Target, glutaredoxin 1 from Pseudomonadota: MITVYTKDFCPFCVQAKKQLDTMGFEYKEINIEADAKTRNWLIEQGHRTMPQIYHNGKLLVEGGAQGLAKLTEDEIRTLTGEFDFDISMKL

Starting nanobody: QVQLVESGGGLVQAGGSLRLSCAASGFTSDHFIAAWYRQAPGKEREWVAAILWRIGYTKYADSVKGRFTISRDNAKNTVYLQMNSLKPEDTAVYYCYVRSSNNYWGQGTQVTVSA

A model of the two together, with the target as the first chain:
């Protein structure tokens, strides 16, 4: 499960969510304005900006929305373990 | 036009090492997945390892984790598979694979591991 950590008034958060929506990825959004425990946890991980994009408790990409924008759908599926390497096509 | 040429296969004793190379040419983007597959006689082709070319992220099949390492050299447009602690069960034709806008396959290189 992809998790997008966001804050209020965050154009890069909008950008990241739009990218994931356009590519057809499911994600949950956690707005840190309403969740002090989560905000503190992100600070402990060394993050100072939003968004941060995680997958199953691990950072998906460095660089927030800008880092996510450099990834293709195939690359994101590979990082999430959703890319199917079992190719049935014969040589 | 995209071309993939494998090399580095051969005969090796169990416990030995080989390094496979896949020279790639004709790509118009660095947003591709490179991988190695293998096919033993009478078996289906199986995935071995993959690398995201631009970012260097790697994945391995469980059967080869800790023994095989996939890597790449941007300057040479070459993907490598370092195979250590080889077992007779690793005997197969090894194929280079690249996924970009299309799927591309090399012709294969034989690896034979003797007991």
């Amino acid at each position: 499960m992809i998790t997008v950590y966001t804050k209020d008034f965050c154009p890069f958060c909008v950008q990241a969510k739009k990218q994931l929506d356009t590519m057809g990825f499911e994600y949950k959004e956690i707005n840190i304005e309403a969740d002090a425990k989560t905000r503190n946890w992100l600070i402990e991980q060394g993050h100072r900006t939003m968004p941060q994009i995680y997958h199953n408790g691990k950072l998906l990409v460095e660089g927030g929305a800008q880092g996510l924008a450099k990834l293709t759908e195939d690359e994101i599926r590979t990082l999430t373990g959703e890319f199917d390497f079992d190719i049935s096509m014969k040589l | 036009q995209v071309q993939l040429v494998e090399s580095g296969g051969g005969l090796v004793q169990a416990g030995g090492s080989l390094r496979l190379s896949c020279a790639a040419s004709g790509f118009t983007s660095d947003h591709f997945i490179a991988a190695w597959y293998r096919q033993a006689p009478g078996k289906e082709r199986e995935w071995v390892a993959a690398i995201l070319w631009r970012i260097g992220y790697t994945k391995y099949a469980d059967s080869v984790k800790g023994r095989f390492t996939i890597s790449r050299d941007n300057a040479k447009n070459t993907v490598y598979l370092q195979m250590n602690s080889l077992k007779p069960e690793d005997t197969a034709v090894y194929y280079c694979y690249v996924r970009s806008s299309n799927n591309y396959w090399g012709q294969g290189t034989q690896v034979t591991v003797s007991a």

The site lay near the target's C terminus, where a helical stretch bearing K70, D74, E75, T78 and L79 led into a loop with F83 and F85. The nanobody's Y37, W47, A50 and K59 gathered around target F85, while its I33 touched D74 and both phenylalanines. Binder L52, I55 and Y57 lay along the helix, and H31 and R99 made polar contacts with target E75 and D74, respectively.

Numbering is sequential along each chain, not by an antibody scheme. Nothing here was measured; every structure and outcome is a prediction.

## Design 1: position 59

The first change was K to I at position 59, a CDR2 residue resting against target F85. With it, the binder showed a predicted gain in affinity over the start, and this design became the incumbent.

I59 kept the F85 contact, and binder H31 gained a hydrogen bond to the backbone of target K70. A branched hydrocarbon probably suited the aromatic ring better than a flexible, charged lysine.

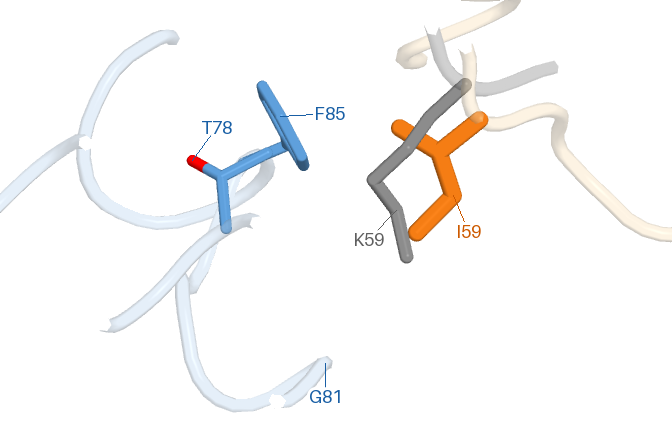
K to I at position 59 near target T78, G81 and F85, with the old side chain gray, the new one orange and target residues blue. These views use one predicted model apiece and draw its polar contacts as dashes; some don't hold up in repeat predictions, and the text doesn't count them.

## Design 2: positions 31 and 32

In CDR1, H to I at position 31 came with F to Y at position 32. H31 had hydrogen-bonded to target E75 and the K70 backbone; F32 had no consistent contact. The modelling suggested that the pair hindered recognition, and the incumbent stayed.

I31 lost touch with the target, although Y32 reached its T72 and E75 and binder R54 gained a salt bridge to E75. Isoleucine's side chain cannot hydrogen-bond, a plausible cost that the new contacts did not repay.

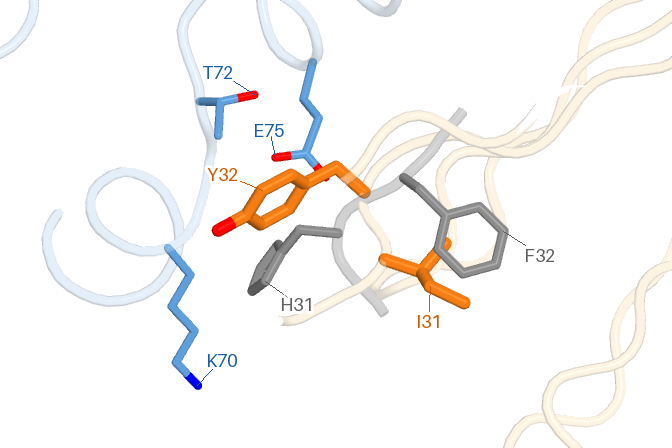
H to I at position 31 and F to Y at position 32, with target K70, T72 and E75.

## Design 3: positions 50 and 54

Next came A to I at position 50, which sat against target F85, and R to L at position 54, which only grazed target K70 and L71. These left the nanobody a weaker predicted binder and were dropped.

No reliable pose emerged. Isoleucine may have crowded F85, but the two changes were not separated.

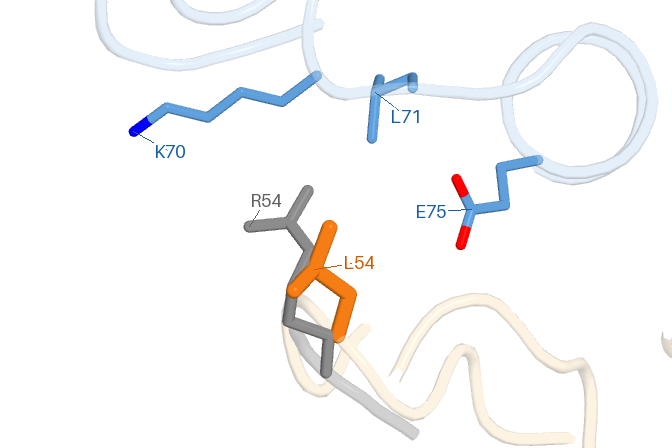
R to L at position 54, with target K70, L71 and E75.

## Design 4: positions 32, 34 and 59

This design combined F to I at position 32, A to M at position 34 and I to K at position 59. Of the old residues, only I59 had a steady contact, with target F85. With these engineered in, the target was predicted to find the binder a far looser partner, so the incumbent remained.

The binder could not be placed with confidence. Restoring lysine presumably surrendered the earlier gain, though the CDR1 changes may have added to the loss.

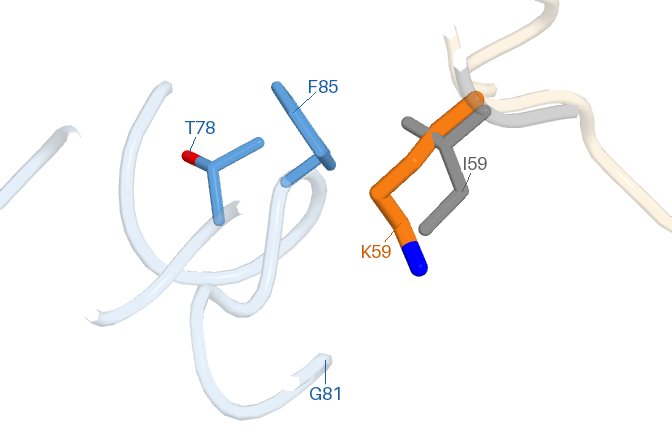
I to K at position 59, with target T78, G81 and F85.

## Design 5: positions 54 and 99

R to L at position 54 was now paired with R to H at position 99. R54 had skimmed target K70 and L71, while R99, in CDR3, had lain against target D74 and F83 and formed a salt bridge with D74. Once the binder carried both, its predicted affinity rose, making it the incumbent.

H99 kept both partners, now hydrogen-bonding to D74, and binder I33 regained contact with target F85. L54 remained peripheral. A compact ring may have fitted between acid and aromatic better than arginine did. Leucine's acceptance here also cast suspicion on I50 in design 3.

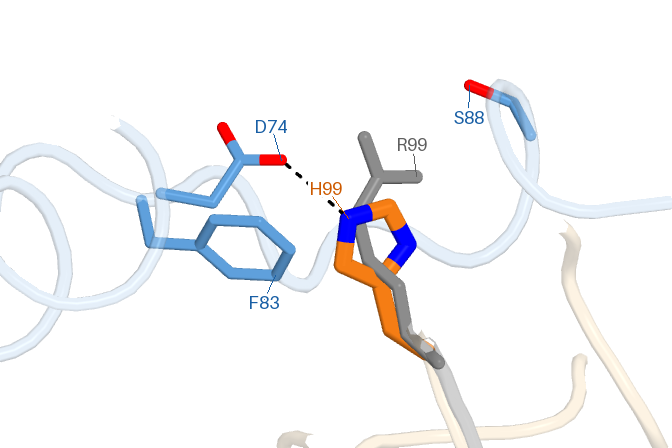
R to H at position 99, with target D74, F83 and S88.

## Design 6: positions 33, 52 and 57

The changes were I to A at position 33, L to F at position 52 and Y to R at position 57. I33 had touched target D74, F83 and F85; L52, target E75, T78 and L79; and Y57, target L79. Predicted engagement waned sharply, and none was kept.

No dependable pose was found. Alanine could have left a cavity, phenylalanine crowded the helix, or arginine put charge against a leucine.

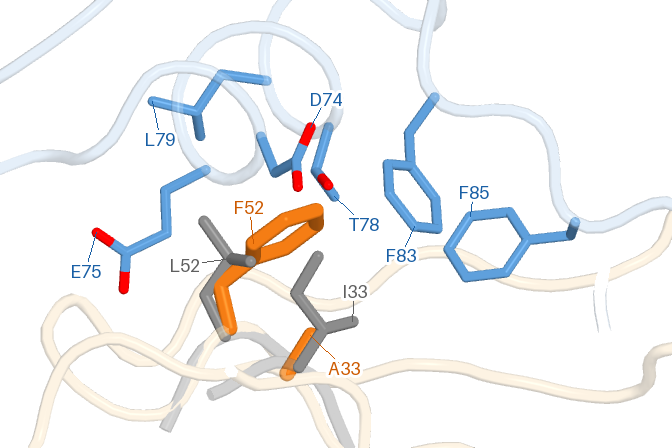
L to F at position 52 and I to A at position 33, laid onto the earlier design's pose, with target D74, E75, T78, L79, F83 and F85.

## Design 7: positions 33 and 52

Here I to F at position 33, beside the target's two phenylalanines, accompanied L to F at position 52, on its helix. After these changes, the binder showed a large predicted loss in affinity, and the incumbent stood.

The placement was again uncertain. Both residues stayed hydrophobic, so size or shape was the likelier problem.

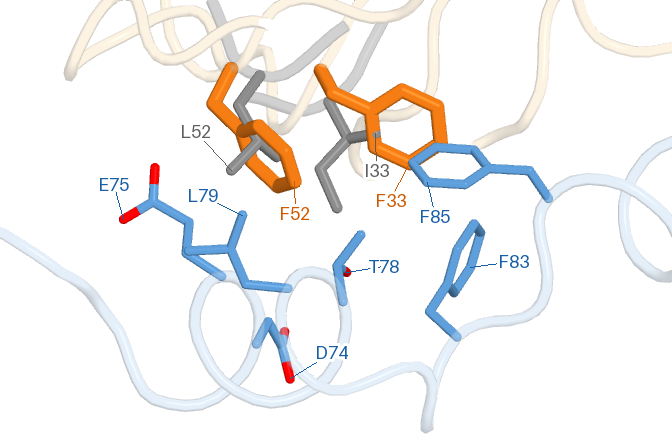
L to F at position 52 and I to F at position 33, with target D74, E75, T78, L79, F83 and F85.

## Design 8: positions 33 and 57

I to L at position 33 altered the residue touching target D74, F83 and F85, and Y to L at position 57 the one covering target L79. The calculations suggested that this greatly hindered recognition, and both were discarded.

There was no trustworthy complex to inspect. Leucine matches isoleucine in volume, so either the branching at 33 mattered, or the ring at 57, or both.

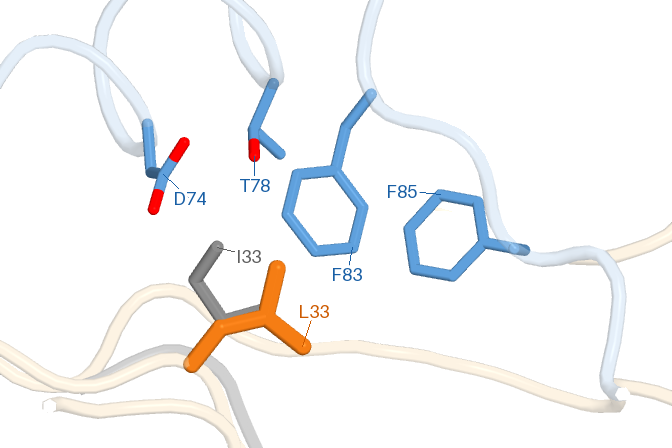
I to L at position 33, with target D74, T78, F83 and F85.

## Design 9: positions 52, 54 and 103

This design made L to H at position 52, L to Y at position 54 and N to D at position 103. L52 had nestled against target E75, T78 and L79; L54 had brushed the helix, and N103 target M89 and K90. The trio left a much weaker predicted binder and was set aside.

No pose was convincing. I would suspect the polar ring at 52 first, since the other positions made so little contact.

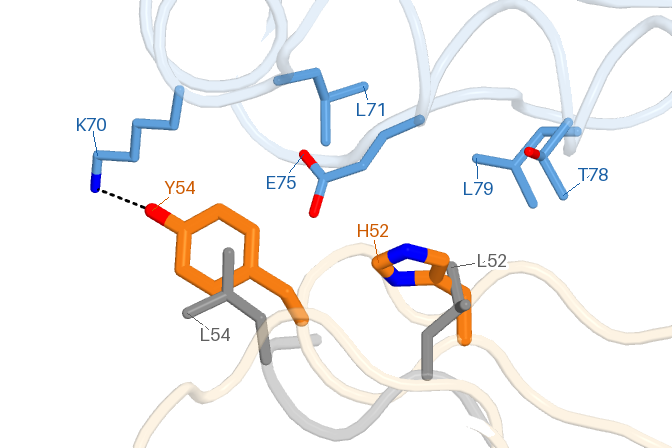
L to H at position 52 and L to Y at position 54, with target K70, L71, E75, T78 and L79.

## Design 10: positions 33 and 99

I to N at position 33 came with H to K at position 99. Both old residues had contacted target D74 and F83, and I33 also F85. Given this pair, the target was expected to find the binder a much looser partner, and the incumbent held.

The pose was unresolved. Both changes put strongly polar groups near F83, probably at the expense of close packing.

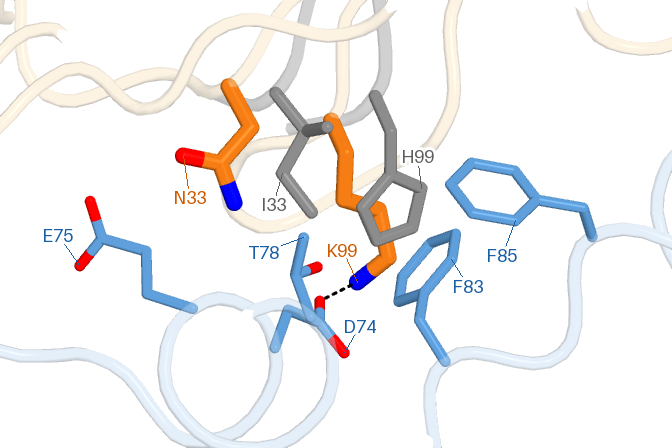
I to N at position 33 and H to K at position 99, with target D74, E75, T78, F83 and F85.

## Design 11: positions 52 and 55

L to A at position 52 and I to F at position 55 changed two residues that shared target L79. With both in place, predicted affinity fell steeply, and neither was retained.

No confident placement resulted. Added bulk at 55 apparently could not replace what was removed at 52, and may itself have clashed.

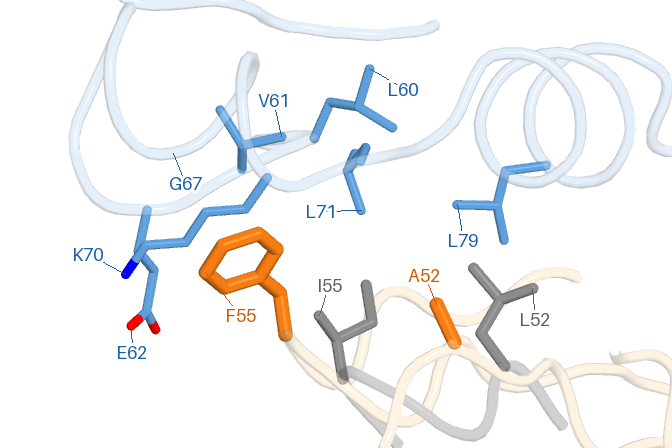
I to F at position 55 and L to A at position 52, with target residues including K70, L71 and L79.

## Design 12: positions 50, 57 and 103

The changes were A to Y at position 50, against target F85; Y to F at position 57, against target L79; and N to G at position 103, loosely near target M89 and K90. Computed engagement weakened greatly, leaving the incumbent in place.

The complex was poorly defined. As with isoleucine earlier, a larger residue at 50 may have taken the space F85 needed.

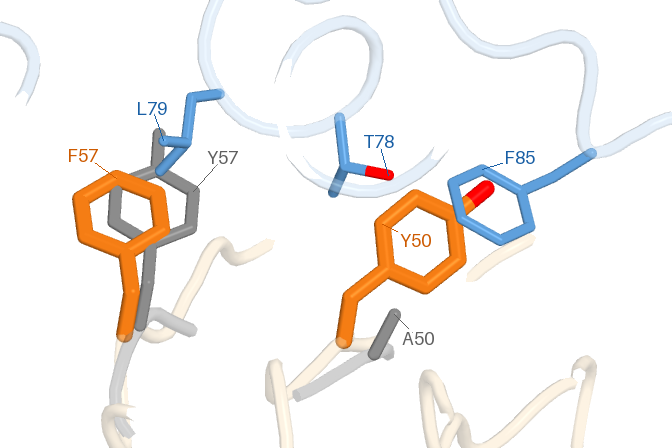
A to Y at position 50 and Y to F at position 57, with target T78, L79 and F85.

## Design 13: positions 30 and 32

D to Q at position 30 and F to N at position 32 replaced CDR1 residues that only brushed target E75. After these changes, the binder showed a predicted gain in affinity and became the incumbent.

Both new residues stayed marginal, while binder N103 and W105 gained contact with target K90. Removing an acid near E75 might have helped, but the local contacts did not explain the gain.

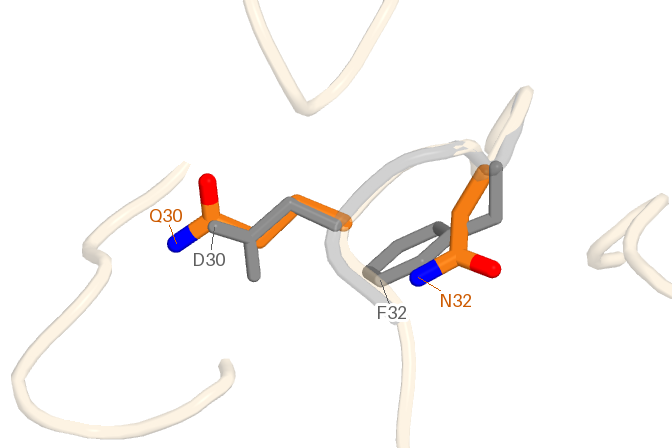
D to Q at position 30 and F to N at position 32, with no target residue close enough to be drawn.

## Design 14: positions 52 and 103

L to Y at position 52, on target E75, T78 and L79, was paired with N to K at position 103, which now lay against target K90 and hydrogen-bonded to its backbone. The prediction was that recognition suffered badly, and the pair was dropped.

No reliable pose was obtained. Tyrosine may have been too bulky for the helix surface, and lysine could have repelled K90.

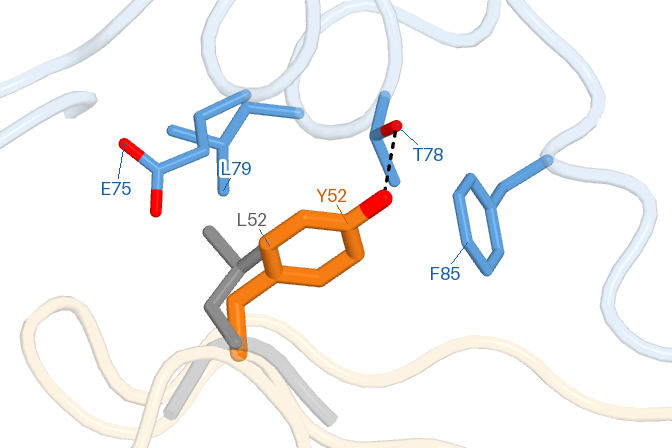
L to Y at position 52, with target E75, T78, L79 and F85.

## Design 15: positions 32, 59 and 99

This design took N to P at position 32, I to F at position 59 and H to K at position 99. N32 had grazed target E75, I59 had touched F85, and H99 had engaged D74 and F83. The changes left a far weaker predicted binder, and the incumbent stayed.

The pose shifted. P32 remained marginal, F59 left F85 for target T78 and L79, and K99 formed a salt bridge with D74 but lost F83. Binder Y37 and R45 traded target I87 for M89. The salt bridge apparently could not offset the disturbed packing on both phenylalanines.

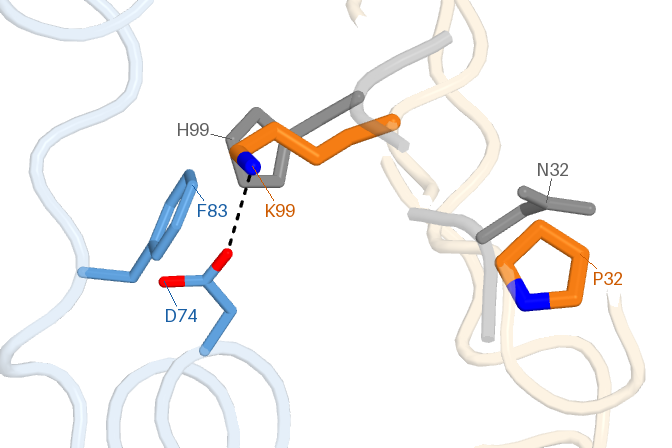
H to K at position 99 and N to P at position 32, with target D74 and F83.

## Design 16: positions 31, 34 and 103

H to N at position 31 came with A to V at position 34 and N to D at position 103. H31 had touched target T72 and hydrogen-bonded to E75, A34 had no steady contact, and N103 had engaged target K90. With these built in, the target was predicted to find the binder a tighter partner, and all three were kept.

N31 retained those contacts and added a hydrogen bond to the target's K70 backbone, while binder I33 reached E75. Neither V34 nor D103 contacted the target consistently. The small amide plausibly suited this polar edge, though no change was isolated.

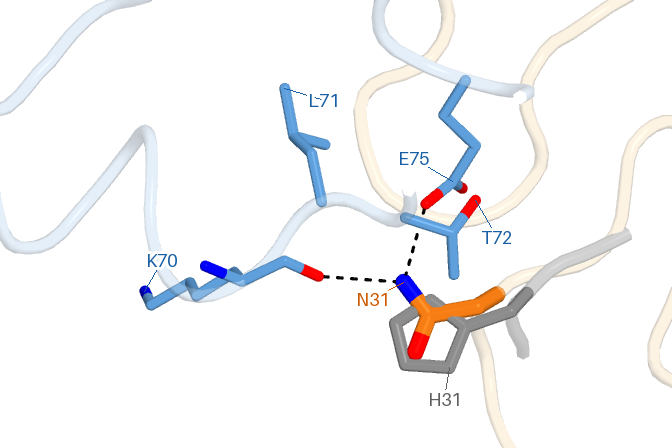
H to N at position 31, with target K70, L71, T72 and E75.

## What the target wants

The best design overall was design 16: QVQLVESGGGLVQAGGSLRLSCAASGFTSQNNIVAWYRQAPGKEREWVAAILWLIGYTIYADSVKGRFTISRDNAKNTVYLQMNSLKPEDTAVYYCYVHSSNDYWGQGTQVTVSA

It carried Q30, N31, N32, V34, L54, I59, H99 and D103, had a confidently modelled interface, and was predicted to bind far better than the start.

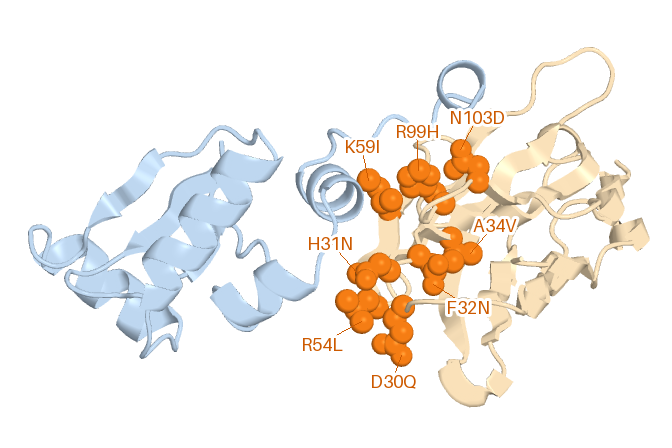
The whole final complex, target pale blue and binder pale orange, with side chains that differ from the start as orange spheres.

The predictions favored a snug, nonpolar setting for target F85, built from binder I33, Y37, W47, a small A50 and an aliphatic I59, with Y37 also hydrogen-bonding to its backbone. They favored L52, I55 and Y57 over target L79. The polar contacts were best served by compact hydrogen-bonding residues: N31 for target E75 and the K70 backbone, and H99 for target D74, where it also covered F83.

Binder positions 30, 32, 34, 54 and 103 accepted some changes. The predictions argued against bulk at 50, isoleucine at 31, and lysine at 59 or 99. Every design that replaced I33, L52 or Y57 fared far worse, so, although those changes never came alone, the predictions favored leaving all three as they were.